# Nanobody design against ferredoxin

The target is ferredoxin, a small iron–sulfur electron carrier; the sequence used may cover just one domain.

Target sequence: MGKYKLEHDRPNCIGCGACAAVCPEFWEMVEDGKSDIKGAPTRSDHWQEAEFDEKDFEGNKEAADACPVNVIHITNKETGEKVI

Starting nanobody: QVQLQESGGGLVQAGGSLRLSCAASGGDLDFKAMAWFRQAPGKAREFAAGISKFGRLIDYEDSVKGRFTISRDNAKNTMYLQMNSLKPEDTAVYYCAAPHFFNFLSRNREEGYDYWGKGTQVTVSS

Folding the sequences together gives this model.
Amino acid sequence: MGKYKLEHDRPNCIGCGACAAVCPEFWEMVEDGKSDIKGAPTRSDHWQEAEFDEKDFEGNKEAADACPVNVIHITNKETGEKVI
Amino acid sequence: QVQLQESGGGLVQAGGSLRLSCAASGGDLDFKAMAWFRQAPGKAREFAAGISKFGRLIDYEDSVKGRFTISRDNAKNTMYLQMNSLKPEDTAVYYCAAPHFFNFLSRNREEGYDYWGKGTQVTVSS
Repeated sequence: MGKYKLEHDRPNCIGCGACAAVCPEFWEMVEDGKSDIKGAPTRSDHWQEAEFDEKDFEGNKEAADACPVNVIHITNKETGEKVI
Repeated sequence: QVQLQESGGGLVQAGGSLRLSCAASGGDLDFKAMAWFRQAPGKAREFAAGISKFGRLIDYEDSVKGRFTISRDNAKNTMYLQMNSLKPEDTAVYYCAAPHFFNFLSRNREEGYDYWGKGTQVTVSS
């Protein structure tokens, strides 16, 4: 059960590669030049969603911080806090 | 206002070591990256090493790879540069830098950084 929700506004991703470089455990570049959250289902609005635990916070936070268009979001599910 | 203060510079013989520190104070100190730049006499200021907030992204200029080690202690708001096997060509003023907004594509360039220290002189004699 993941403590954090990870969301990717994939339609607005520009494919800079930062998230895959910083956190390859969760992120990969794919054929259309954008990044995916590995294994994440795609919502009807074309966003992607996954969960992760505290051990993966640093990697995903750095991925979100490195995104030049700020399309990666993290919510603490226990507190409801939008981390980024 | 954010202030960056370098320390640890000095005169050292070739083959020696120095450890530089950069202490950050004032303002919002949650930097997503920090970097060391250096300016040798008569040259432009150039990137030496950079480190992201949690250290998952570390870059070195080619001439310092294997000799310099960058690190940071976020609890102390301090970045370090361990410089081993120093050479006369490492002689420069070393500057600490931090961005207002981290730009991954500019992480190795001066324009990626907004806050700068005043520099610390490192002189390596033969």

The site combines a largely nonpolar patch (Cys16, Gly17, Ala18, Ala21, Val22, Cys23 and Pro68), the acidic loop residue Glu25, and an acidic helix bearing Glu58, Gly59, Glu62, Asp65 and Ala66. Numbering is sequential along each chain and follows no antibody scheme. All structures and binding outcomes here come from prediction, not measurement.

## Round 1: K32R

The binder's Lys32, in CDR1, rests against the target's Asp65, near the like-charged Lys61. With arginine there, computed binding goes down. No reliable pose emerges, suggesting that positive charge alone is not enough.

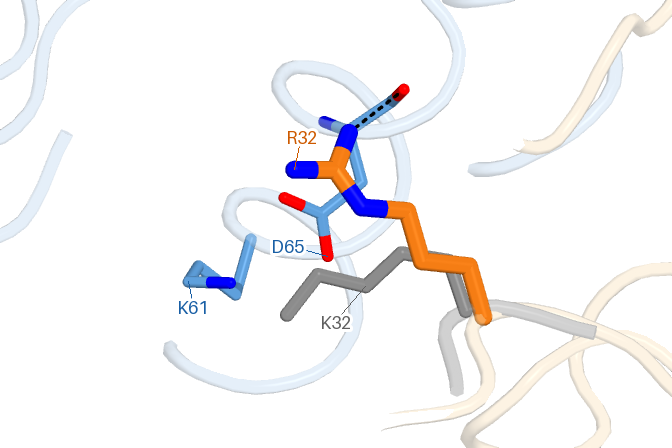
K32R near the target's Lys61 and Asp65, with the old side chain gray, the new one orange and target residues blue. These views use one predicted model apiece and draw its polar contacts as dashes; a bond that most other predictions lack is treated as absent in the text.

## Round 2: F54L

In CDR2, Phe54 lies against the target's Glu58, Lys61 and Glu62, and its backbone hydrogen-bonds to Glu62. Leucine lowers computed binding and leaves the docking uncertain. A branched side chain probably covers this helix less well than a flat ring.

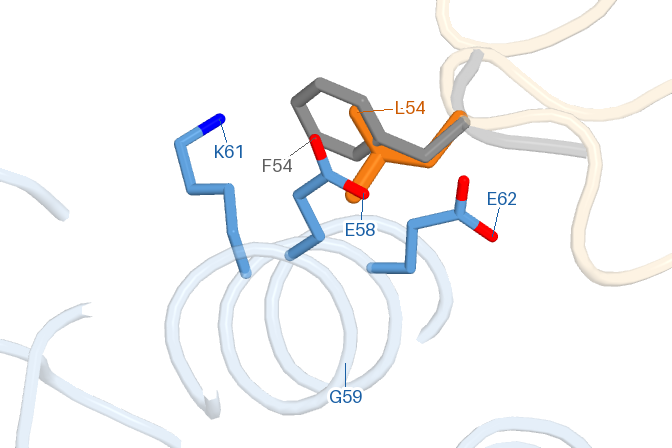
F54L overlaid on the earlier pose, with target residues Glu58, Lys61 and Glu62.

## Round 3: K32Q

Neutral glutamine replaces the lysine lying between the target's Lys61 and Asp65. Computed binding falls, and the model cannot settle on a pose. Any relief from Lys61 repulsion seems outweighed by lost attraction to Asp65.

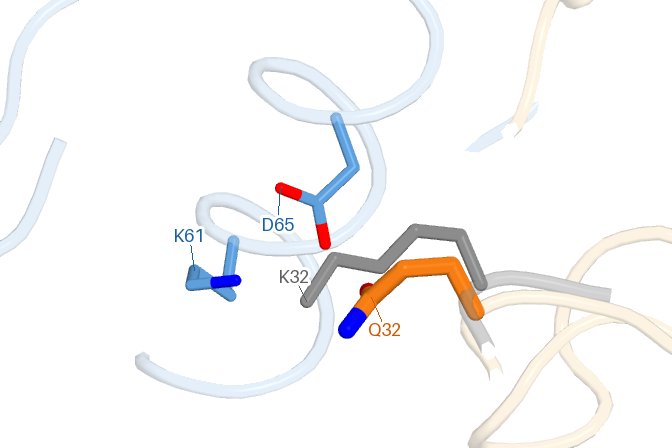
K32Q beside the target's Lys61 and Asp65.

## Round 4: R56Q

Arg56 of CDR2 forms a salt bridge with the target's Glu25, hydrogen-bonds to the Val22 backbone and touches Gly59 and Glu62. Glutamine brings computed binding down, with no dependable pose. Shorter and uncharged, it cannot make that salt bridge, a likely cause.

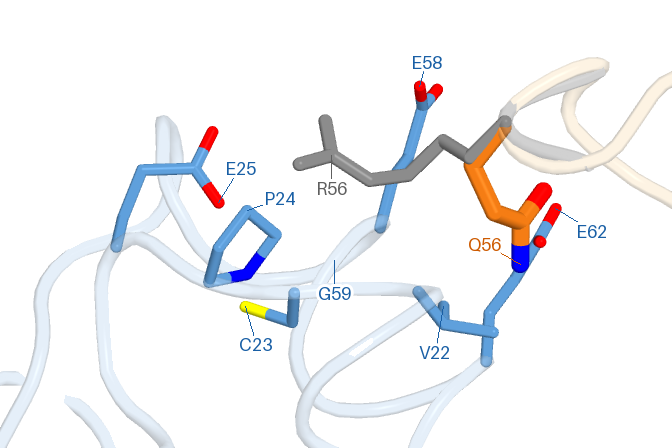
R56Q overlaid on the earlier pose, with target residues including Val22, Glu25 and Glu62.

## Round 5: F54Y+F101Y+F104L

Phe54 sits on the target's acidic helix. In CDR3, Phe101 has no lasting target contact and Phe104 touches the target's Ala18. Computed binding goes down for the combination. The pose is unresolved, and no single mutation can be blamed.

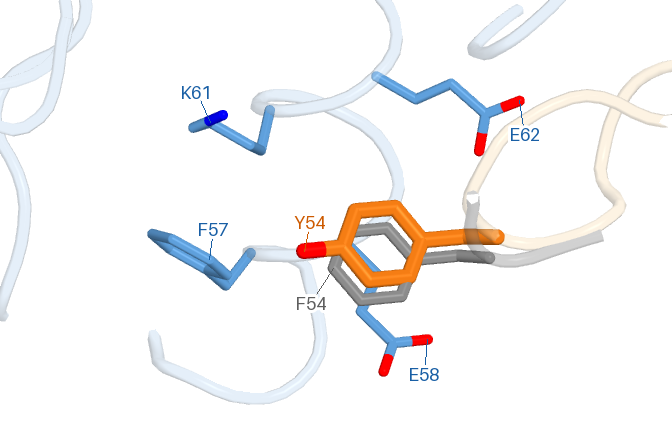
F54Y with the target's Phe57, Glu58, Lys61 and Glu62.

## Round 6: R56G

Glycine removes the side chain that reaches the target's Val22 and Glu25. Computed binding drops, and the nanobody has no clear placement. Together with the glutamine result, this points to a need for arginine's reach and charge.

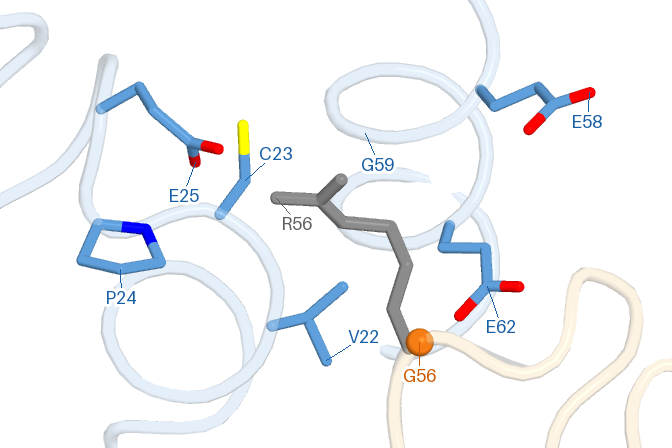
R56G overlaid on the earlier pose, with target residues including Val22, Glu25 and Glu62.

## Round 7: F54G

This mutation strips away the ring covering the target's Glu58, Lys61 and Glu62. The result is lower computed binding and an uncertain pose. Glycine could still make the backbone hydrogen bond, so lost packing or added loop flexibility is the likelier explanation.

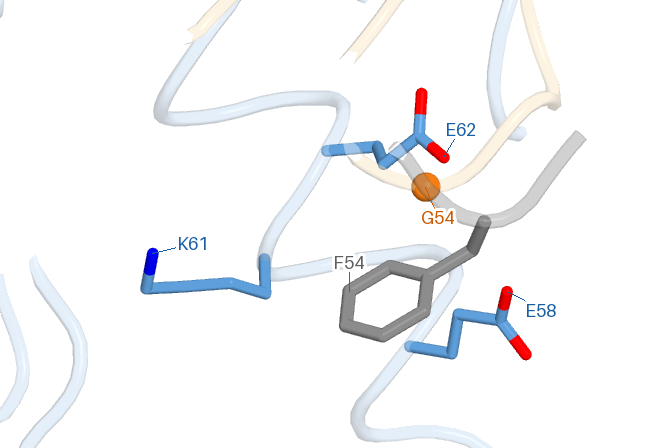
F54G beside the target's Glu58, Lys61 and Glu62.

## Round 8: K32F

An aromatic ring replaces the lysine that leans on the target's Asp65. Computed binding goes down, without a trustworthy pose. Phenylalanine offers the carboxylate no charged partner, and lysine's slim shape may matter too. The starting nanobody remains the working design.

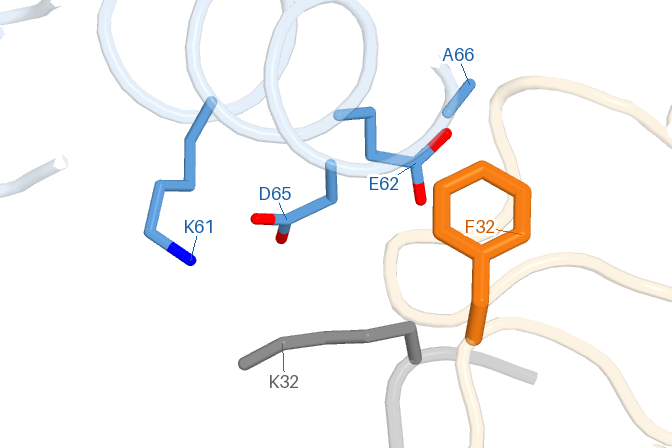
K32F near the target's Lys61, Glu62, Asp65 and Ala66.

## Round 9: A33L+F54Y+F104L

Ala33 of CDR1 has no stable target contact, while Phe54 lies on the acidic helix and Phe104 on the target's Ala18. Computed binding goes up sharply, and this becomes the working design.

The pose shifts. Tyr54 packs against Glu62 and keeps the backbone hydrogen bond to it. Leu104 touches the target's Gly17 and makes a backbone-to-backbone hydrogen bond with Cys16. Lys32 leaves Lys61 behind and gains both a salt bridge with Asp65 and a hydrogen bond to its backbone. Meanwhile the binder's Gly55 loses its bond to Glu62, its Phe102 leaves Ala66, and its Asp30 comes near the like-charged Asp65.

Leu33 has no stable target contact either, but may reshape the loops from within. Round 5 shares the other two mutations, which hints at such a role; it also contains F101Y, however, so no mutation is isolated.

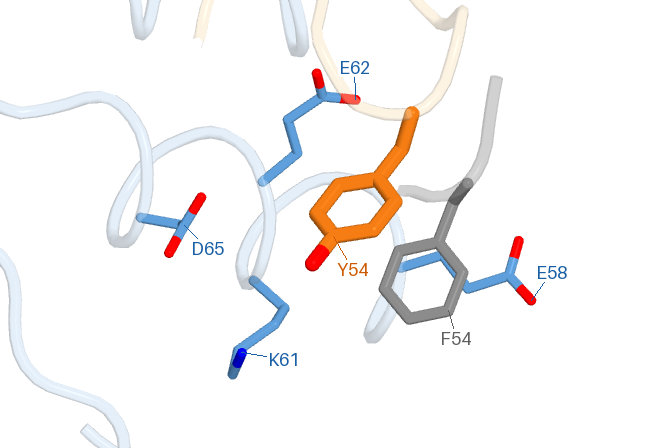
F54Y with the target's Glu58, Lys61, Glu62 and Asp65.

## Round 10: Y54N

Tyr54 meets the target's Glu62 through packing and a backbone hydrogen bond. Asparagine sends computed binding far down, and the pose becomes unreliable. As with leucine and glycine, the missing aromatic ring is the probable cause.

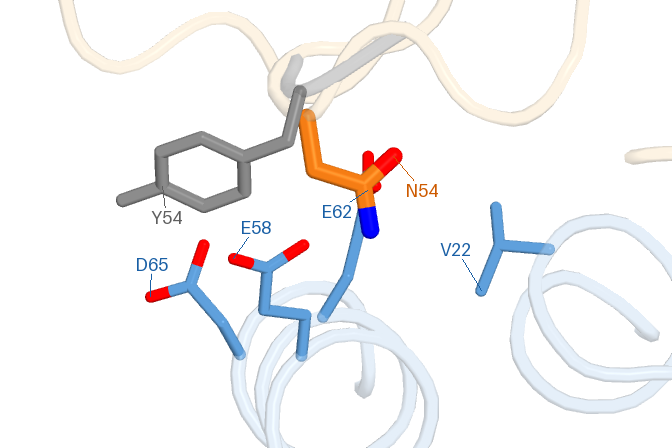
Y54N overlaid on the earlier pose, with target residues Val22, Glu58, Glu62 and Asp65.

## Round 11: F101Y

In the working design, Phe101 now rests on the target's Cys16 and Pro68. Adding a hydroxyl raises computed binding, and the mutation is kept. Tyr101 touches the same residues, so the contacts do not explain the gain. Its presence in round 5 shows how little a combined result says about one mutation.

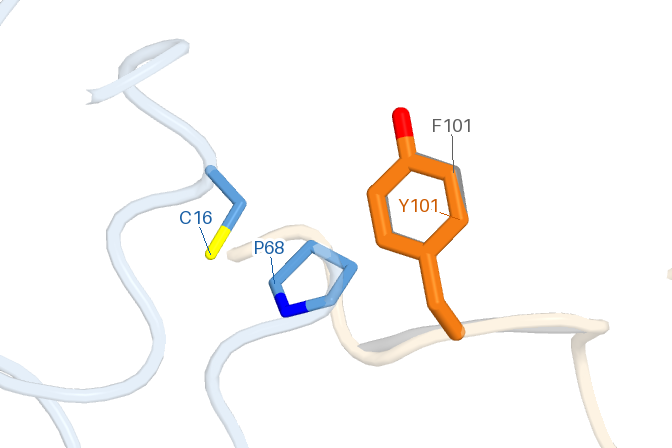
F101Y against the target's Cys16 and Pro68.

## Round 12: S52Y

Ser52 of CDR2 hydrogen-bonds to the target's Glu62. With tyrosine, computed binding falls steeply and no convincing pose remains. The large ring probably crowds the interface and carries its hydroxyl too far out to keep the bond.

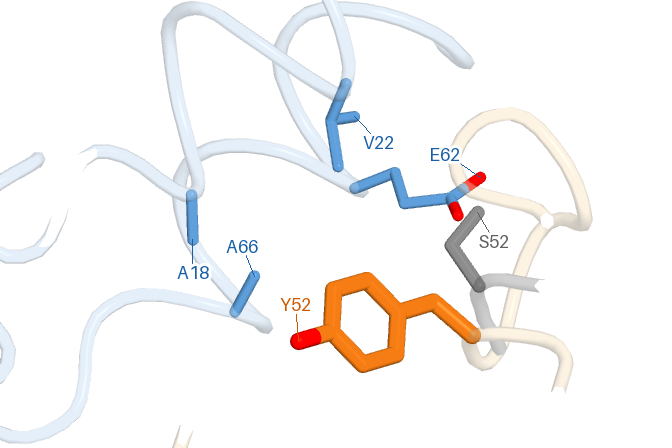
S52Y near the target's Ala18, Val22, Glu62 and Ala66.

## Round 13: F102K

Phe102 of CDR3 covers the target's Ala18, Ala21 and Val22. Lysine causes a large drop in computed binding and leaves the placement in doubt. Although the target is acidic, this patch is nonpolar, and burying a charge here is likely costly.

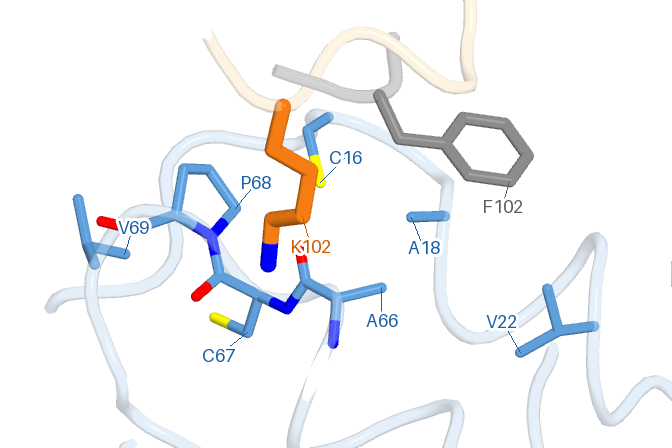
F102K overlaid on the earlier pose, with target residues including Ala18, Val22 and Ala66.

## Round 14: K32E

Glutamate reverses the charge of Lys32, which bonds to both the side chain and backbone of the target's Asp65 and touches Ala66. Computed binding goes down heavily, with no firm pose. Repulsion from Asp65 presumably replaces the salt bridge.

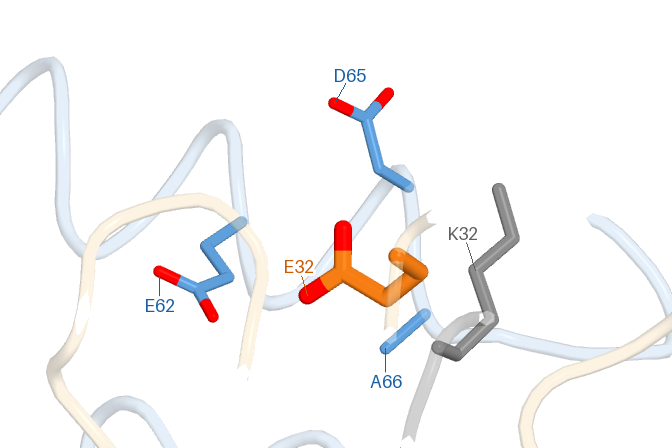
K32E beside the target's Glu62, Asp65 and Ala66.

## Round 15: N103R

Asn103 of CDR3 only grazes the target's Cys16. Computed binding holds about level with arginine, which is not carried forward. The new side chain also just brushes Cys16, apparently finding no acidic partner.

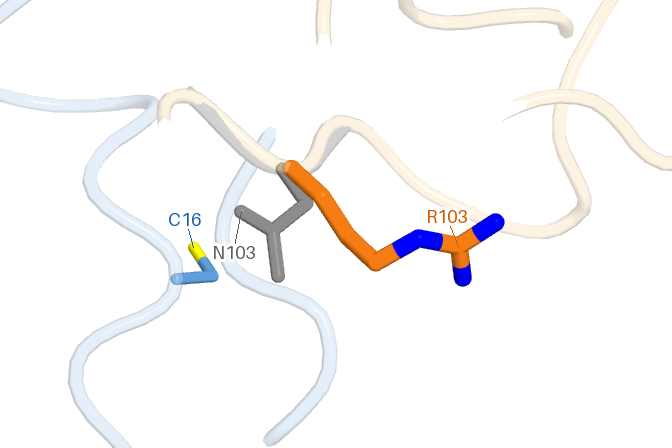
N103R near the target's Cys16.

## Round 16: R107Y

Arg107, further along CDR3, makes no persistent contact with the target. Computed binding goes up with tyrosine, which joins the working design. Tyr107 makes no persistent contact either, so the interface offers no explanation; an effect on loop shape is possible.

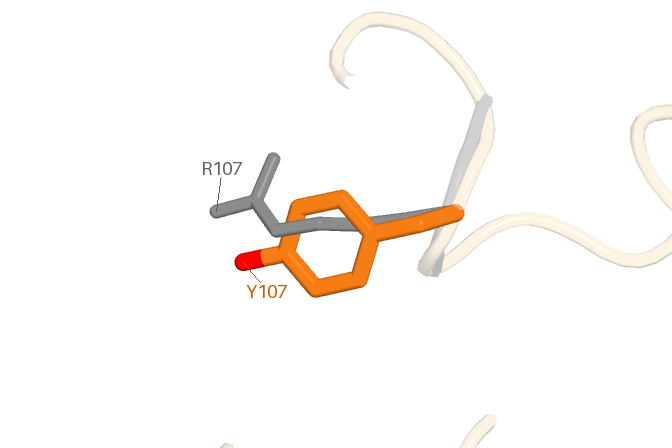
R107Y, with no target residue close enough to draw.

## Round 17: F102L

Leucine replaces the ring lying across the target's Ala18, Ala21 and Val22. Computed binding is essentially unchanged, and the working design keeps phenylalanine. Leu102 touches only Ala18. Set against the lysine result, this suggests that nonpolar character matters more here than full coverage.

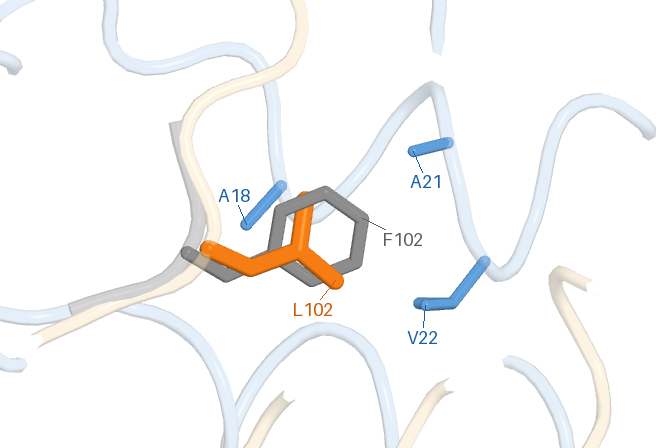
F102L beside the target's Ala18, Ala21 and Val22.

## Round 18: L29T

Leu29 of CDR1 has no regular contact with the target. Threonine leaves computed binding about where it was and is not adopted. It also stays off the interface, which probably explains the indifference.

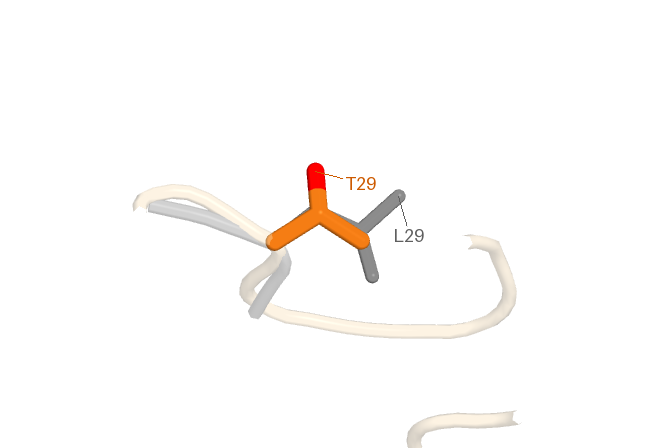
L29T, with no target residue close enough to draw.

## The final design

The best design is the one from round 16, carrying A33L+F54Y+F101Y+F104L+R107Y. Its computed binding is far above the starting nanobody's, and its interface is predicted with confidence.

Final nanobody: QVQLQESGGGLVQAGGSLRLSCAASGGDLDFKLMAWFRQAPGKAREFAAGISKYGRLIDYEDSVKGRFTISRDNAKNTMYLQMNSLKPEDTAVYYCAAPHYFNLLSYNREEGYDYWGKGTQVTVSS

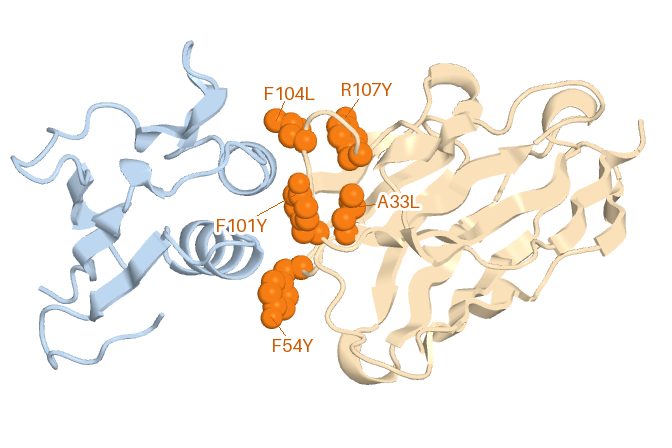
The final complex, with the target pale blue, the binder pale orange and side chains that differ from the start as orange spheres.

## What this target wants

On the acidic side, the predictions favor precisely placed partners from the binder: Lys32 for the target's Asp65, Arg56 for Glu25 and the Val22 backbone, and small Ser52 plus an aromatic ring at 54 for Glu62. The binder's Lys53 adds a salt bridge to Asp65 and a backbone bond to Glu62, though it is never varied.

On the nonpolar patch, they favor the binder's Tyr101 over Cys16 and Pro68, and phenylalanine or leucine at 102 against Ala18. The binder's Leu57 rests on Ala21 and its Leu104 on Gly17. Leu104 is supported only in combination with Leu33 and Tyr54. Away from the interface, Tyr107 improves predicted binding for reasons that remain unclear.

The predictions argue against replacing the binder's Lys32, even with arginine, and against shortening or neutralizing Arg56, losing the ring at 54, adding bulk at 52 or placing a charge at 102.